Student: The target is the transcriptional regulatory protein QseB from Pandoraea.

Target sequence: MNDRIRVRQREHEVNFAVLTSNGALEDAPRSNDRMEVGVYQLDRRRETVAMNGIEVELTAREFALAWLMFSAPDTRVSRARIATLIWRSDEASAARSIEQHIYLLRNRLGLRGEHGFVLRAVYGGGYCLGARPAPGTARKGLA

Starting minibinder: MKEKFKELLEQTPTREQREGDLEAAKWFLRRSKYLVKNDPENKEEHEEDVKYYEEVIKLWEEELAK

Backbone model:
């Protein structure tokens, strides 16, 4: 009977009122709760991603992973950080689920370069979201 | 949790990355507190999440204070 609350993150009416009444959310003005990166629009209060204005349905965990990757572009995000912040578990326990979520995000958000961004697995473990290199631009050396 | 936290610190060497992770944990804490009040059918699960993020934040702030 709790699926309405999780789906309610998309039906956010009560969220705004309760968050305001709690007074605990002073670090999140409404502009800071949204970000726009290329064709992607993310809203963490609604837990939604839109691509060119068309919303893509994600679970709460898929959204949290997307937010984490988009908030740290061109930066390696380790599996331990993902596990600690989103799965609330150690890396080993979360590894299979993390891999599944990365696969789903790549497909659902087109993160293999189709829309200008690539979500890559990186050496040493973890993932990095970066802009697809334009032809002729210099690349960073291998890390 | 302390062993997991040490591994996390080793993988976030810059101050900016550490501050970003602390801020993310603070967001998840606020989200969990909201759900305690607004998703009462899963209140126990959300209260466990609150305790989890409070502990993560405490450990992180203690390490950053030295």
């Amino acid at each position: 009977m709790n699926d309405r609350i999780r789906v309610r993150q998309r039906e956010h009416e009560v969220n705004f009122a309760v968050l305001t009444s709690n007074g605990a959310l002073e670090d999140a003005p409404r502009s800071n709760d949204r970000m726009e990166v290329g064709v992607y629009q993310l809203d963490r209060r609604r837990e939604t991603v839109a691509m060119n204005g068309i919303e893509v349905e994600l679970t709460a965990r898929e959204f949290a992973l997307a937010w984490l990757m988009f908030s740290a572009p061109d930066t390696r995000v380790s599996r331990a950080r993902i596990a600690t912040l989103i799965w609330r578990s150690d890396e080993a326990s979360a590894a299979r689920s993390i891999e599944q979520h990365i696969y789903l995000l790549r497909n659902r958000l087109g993160l293999r370069g189709e829309h200008g961004f690539v979500l890559r697995a990186v050496y040493g473990g973890g993932y990095c979201l970066g802009a697809r290199p334009a032809p002729g631009t210099a690349r960073k050396g291998l890390a | 949790m302390k062993e997991k936290f040490k591994e996390l610190l080793e993988q976030t060497p810059t101050r900016e990355q550490r501050e970003g992770d602390l801020e993310a944990a603070k967001w998840f804490l606020r989200r969990s507190k909201y759900l305690v009040k607004n998703d009462p059918e899963n209140k126990e699960e959300h209260e466990e999440d609150v305790k989890y993020y409070e502990e993560v934040i405490k450990l992180w702030e203690e390490e950053l204070a030295k």

Tutor: All structures and binding outcomes here are computed predictions, not laboratory measurements.

Student: What happens when the binder takes E to D at position 7 and F to I at position 28?

Tutor: Predicted affinity is far lower. F28, in helix 2, rests against the target's A64 and L85, whereas isoleucine only grazes L85. The binder's Y53 also loses its hydrogen bond to target R88. Position 7 makes no lasting contact either way, so the likelier cause is an underfilled hydrophobic patch at 28.

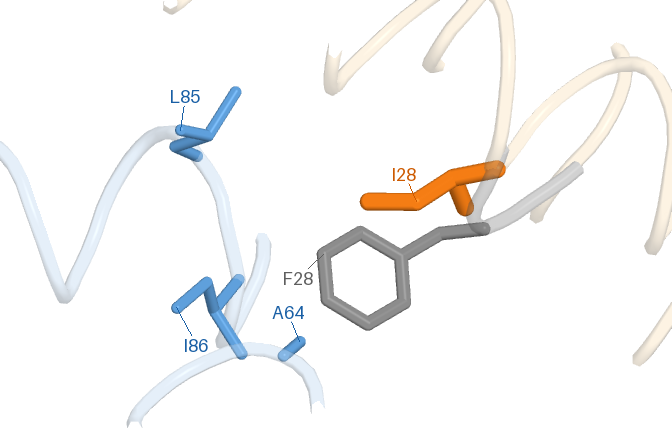
F to I at position 28, with the old side chain gray, the new one orange, and target A64, L85 and I86 blue. Throughout, dashed lines are the polar contacts of just the one model drawn; only those that persist from model to model count as bonds in the text.

Student: What about E to K at position 23 with R to K at position 30?

Tutor: Predicted affinity is about the same, and the starting design remains the incumbent. Neither residue at 23 engages the target steadily. Lysine at 30 gives up arginine's salt bridge to target D27, which suggests that this bridge is dispensable.

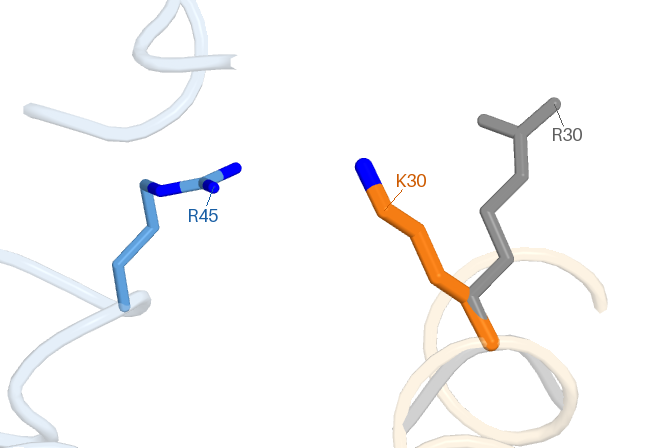
R to K at position 30 near target R45, with the old binder laid onto the new pose.

Student: And T to V at position 12 with W to I at position 27?

Tutor: This variant badly underperforms in silico. In the incumbent, loop residue T12 leans on target R81, and W27 in helix 2 covers target L25, R44 and R45. The variant has no reliable placement. Isoleucine may be too small to replace the broad indole ring, though either mutation could be responsible.

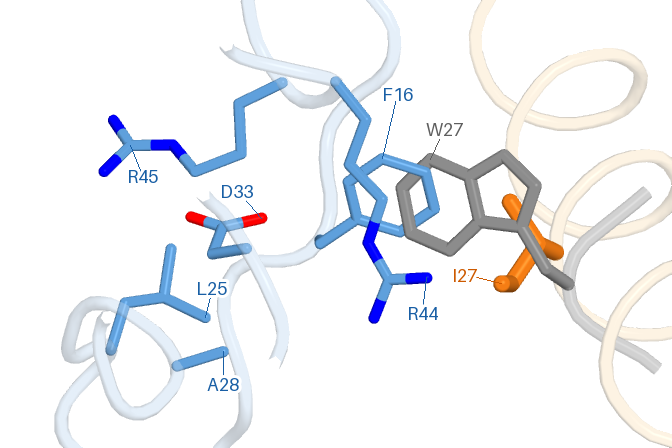
W to I at position 27, with target L25, R44 and R45.

Student: How do E to L at position 7 and D to Y at position 39 fare?

Tutor: They are predicted to destabilize the complex greatly. L7 brushes target A80, and the loop's Y39 lies against target V14, where aspartate only skimmed target I5. But the binder shifts: W27 trades target L25 for E47, and R30 loses its bridge to target D27. The new contacts may come at the cost of a better overall fit.

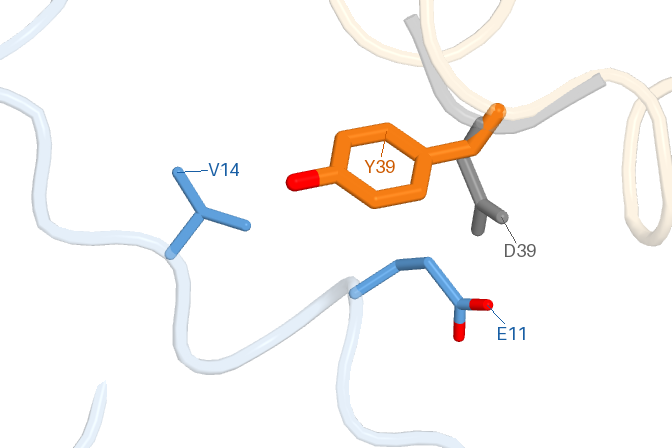
D to Y at position 39 near target E11 and V14, with the old binder laid onto the new pose.

Student: Suppose R to K at position 30 comes with R to S at position 31?

Tutor: Predicted affinity drops sharply. These helix 2 arginines pair with target D27 and E47, respectively, and without them no convincing complex emerges. Since an earlier variant tolerates K30, suspicion falls on serine, which is too short and uncharged to bridge to E47.

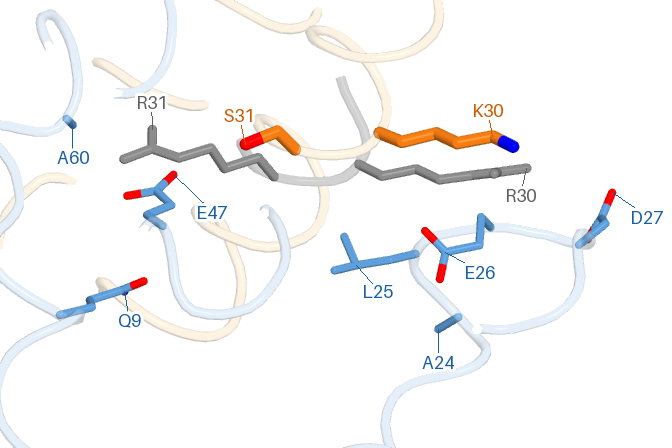
R to K at position 30 and R to S at position 31, with target D27 and E47.

Student: And R to K at position 30 with Y to R at position 52?

Tutor: That pair underperforms by a wide margin in silico, leaving the binding mode uncertain. Y52, in helix 3, hydrogen bonds to the backbone of target T84 and lies against target R88. Arginine would replace that ring with a positive charge beside R88, a plausible source of the loss.

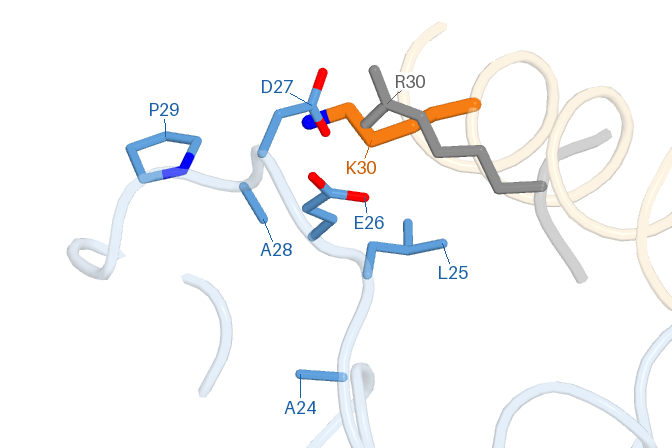
R to K at position 30, with target L25, D27 and A28.

Student: What comes of D to F at position 21 and F to W at position 28?

Tutor: Predicted affinity is much lower, with no dependable pose to inspect. Phenylalanine cannot keep the salt bridge from D21, in helix 2, to target R81, and tryptophan may crowd target A64 and L85. Their effects cannot be separated.

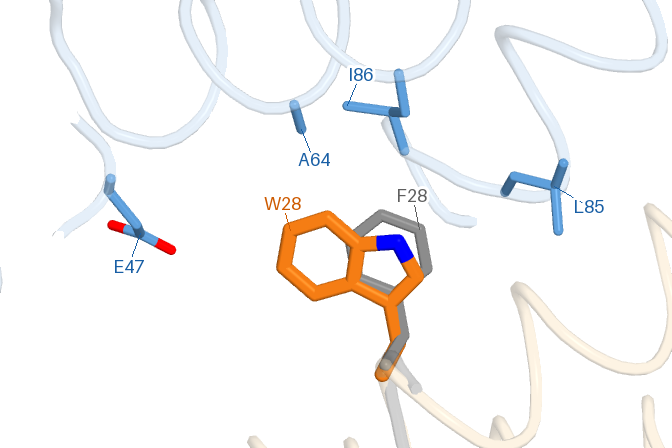
F to W at position 28 near target A64, L85 and I86, with the variant laid onto the incumbent's pose.

Student: How about D to K at position 21 with E to L at position 41?

Tutor: The mutations are predicted to destabilize the complex severely, and the binder's placement is unresolved. Its E41 sits in a loop without steady target contact, so I suspect K21, which would face target R81 with a like charge.

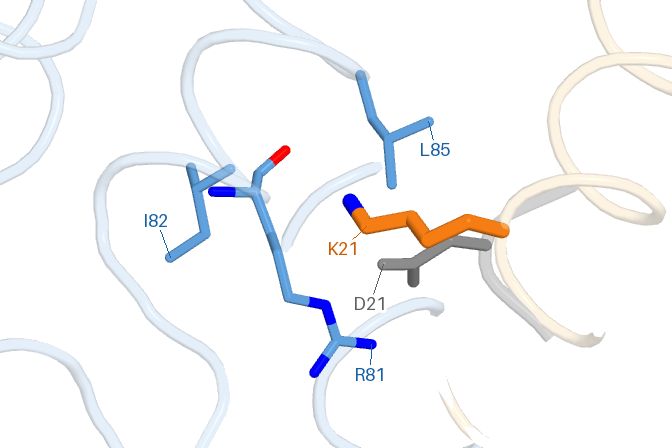
D to K at position 21 near target R81 and L85, with the variant laid onto the incumbent's pose.

Student: What of K to E at position 4 with D to F at position 21?

Tutor: Again predicted affinity is far lower, and no trustworthy pose appears. K4, in helix 1, just reaches target D90, which could repel a glutamate. F21 again removes a polar partner for target R81. Both may contribute.

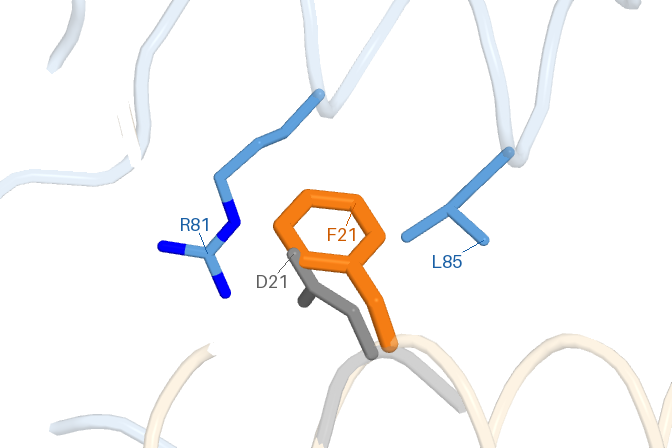
D to F at position 21 near target R81 and L85, with the variant laid onto the incumbent's pose.

Student: And A to V at position 25 with R to V at position 31?

Tutor: In silico, it underperforms heavily and finds no clear docking position. A25 only grazes target L85, while R31 supplies the salt bridge to target E47. Valine cannot form that bridge, and two beta-branched residues might also weaken helix 2.

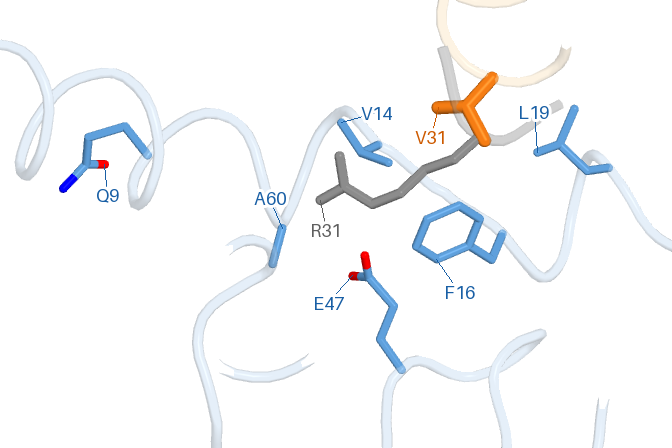
R to V at position 31, with target F16, E47 and A60.

Student: What do E to D at position 7 and Y to W at position 34 do?

Tutor: Predicted affinity is essentially unchanged, so neither is kept. Y34, in helix 2, barely reaches target L19, whereas tryptophan settles against target F16 and L25. However, D7 sits near the like-charged target E91, and the binder's T12 and D21 lose some packing, perhaps offsetting any gain.

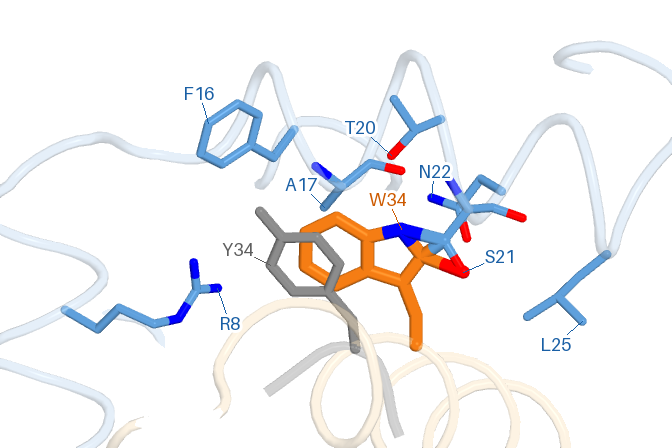
Y to W at position 34, with target F16, T20 and L25.

Student: And G to Q at position 20 with Y to W at position 34?

Tutor: This variant outperforms the start in silico and becomes the incumbent. W34 spreads across target F16, L19, T20 and L25, a largely hydrophobic surface suited to a big ring. Q20 lightly touches target S71, A72 and R81, where glycine had no steady partner, and may also firm up helix 2. The binder's R30 gains a hydrogen bond to the backbone of target A28. Neither mutation is tested alone, so the credit belongs to the pair.

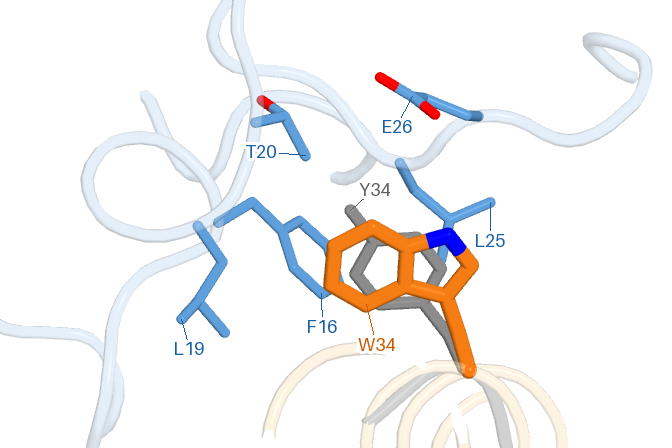
Y to W at position 34 near target F16, L19, T20 and L25, with the old binder laid onto the new pose.

Student: From there, what about D to E at position 21 and E to Y at position 23?

Tutor: Predicted affinity falls steeply, and the pose becomes unreliable. In this incumbent, D21 pairs with target R81 and E23 with target R44. Tyrosine removes one charge, while glutamate keeps the other but may be too long for the site.

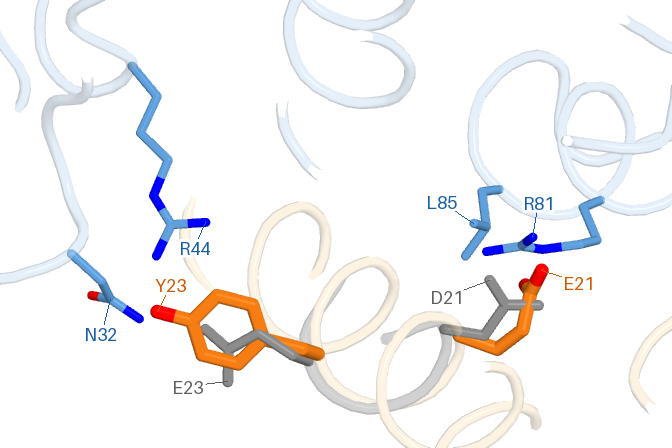
D to E at position 21 and E to Y at position 23 near target R81 and R44, with the variant laid onto the incumbent's pose.

Student: How do D to S at position 21 and V to L at position 56 compare?

Tutor: They are predicted to stabilize the complex, and both pass into the incumbent. Serine replaces the salt bridge to target R81 with a hydrogen bond, so a charge at 21 appears unnecessary. In helix 3, leucine reaches target T84, where valine made no lasting contact. The binder's R30 and Y53 also gain packing against target L25 and L85, respectively, although T12 leaves target R81. Either mutation, or both, could drive the gain.

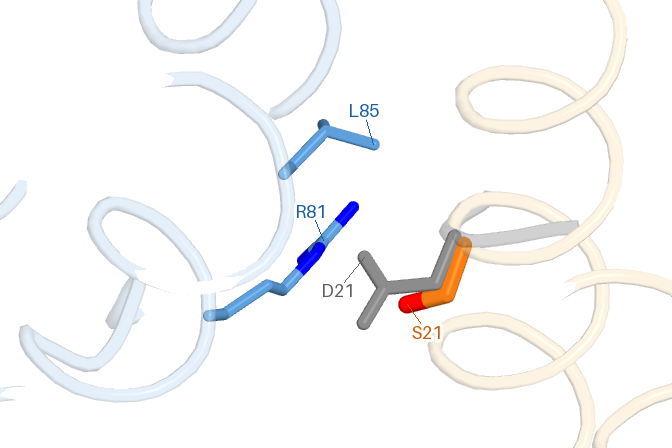
D to S at position 21, with target R81 and L85.

Student: What follows from E to K at position 7 and R to K at position 31?

Tutor: The variant roughly ties in silico, so the incumbent stays. Position 7 still has no steady partner. K31 loses arginine's packing against target F16 but keeps the bridge to target E47, suggesting that positive charge is what matters most here.

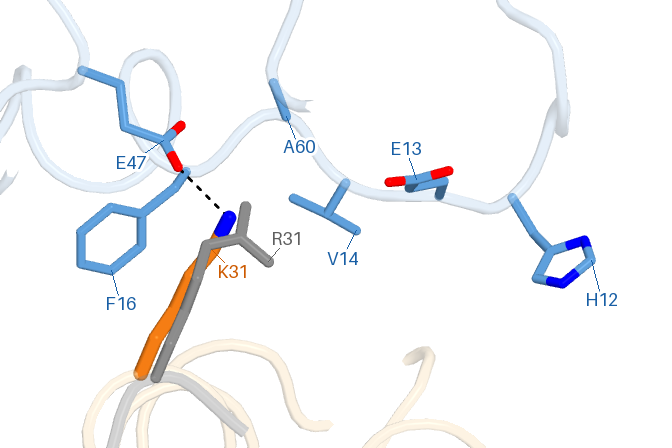
R to K at position 31, with target F16 and E47.

Student: And Q to S at position 20 with A to W at position 24?

Tutor: Predicted affinity is lower. S20 gains a hydrogen bond to target R81, and W24 reaches target R44, A64 and W67 as well as alanine's partner, L85. Yet the binder's W27 loses target F16, and its R30 loses target L25 and A28. The bulky ring may wedge helix 2 away from those contacts.

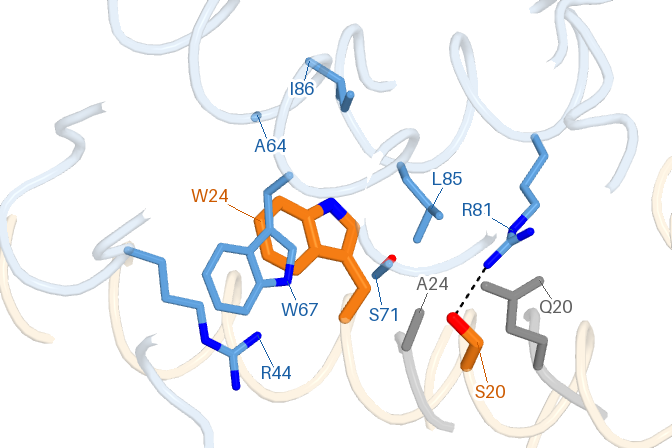
Q to S at position 20 and A to W at position 24, with target R44, W67, R81 and L85.

Student: What about K to Q at position 4 with E to K at position 10?

Tutor: Predicted stability is about level, and neither is adopted. Q4 exchanges lysine's contact with target D90 for hydrogen bonds to target T84 and the backbone of S89, apparently an even trade. Position 10, also in helix 1, has no steady target contact before or after.

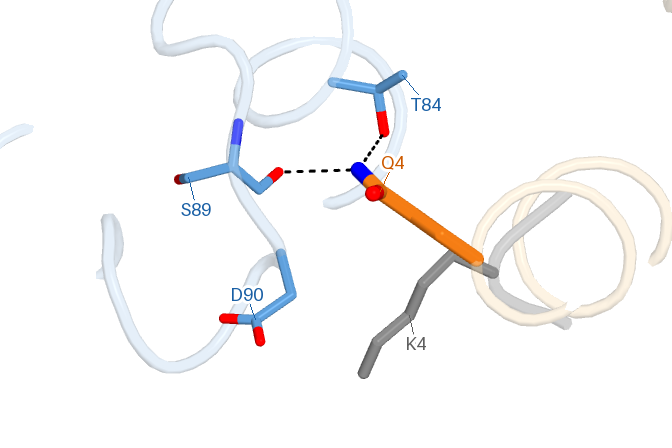
K to Q at position 4, with target T84, S89 and D90.

Student: Which design is best overall?

Tutor: The incumbent carrying G to Q at position 20, D to S at position 21, Y to W at position 34 and V to L at position 56. Its predicted affinity is higher than the start's, and its interface is modelled with confidence.

Final sequence: MKEKFKELLEQTPTREQREQSLEAAKWFLRRSKWLVKNDPENKEEHEEDVKYYEELIKLWEEELAK

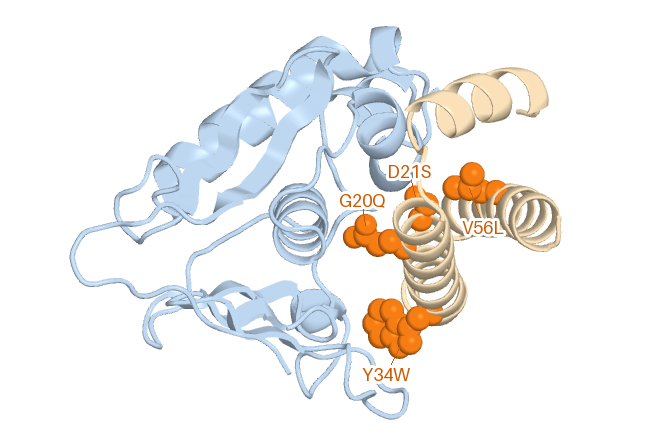
The whole final complex, with the target pale blue, the binder pale orange, and side chains that differ from the start as orange spheres.

Student: So what does QseB want from a binder?

Tutor: The predictions favor an aromatic face on helix 2: W27 against target F16, L25 and R44, F28 against target A64, L85 and I86, and W34 over target F16, L19, T20 and L25. Around it, they favor a positive residue at 31 for target E47, a small polar one at 21 for target R81, and a small one at 24. The salt bridges from binder positions 23 and 30 seem more negotiable.

In the modelled complex, helix 1 adds L8 against target A80, R81 and T84, and Q11 bonded to target S78. From helix 3, D49 pairs with target R88, Y52 and Y53 hydrogen bond to the target backbone at T84 and L85, and L56 covers target T84.

Because the mutations come in pairs, single-position rules are inferences. Still, the predictions argue against shrinking the rings at 27 and 28, removing the charge at 31, putting arginine at 52, or placing longer side chains at 21 or 24, even when extra bulk adds contacts.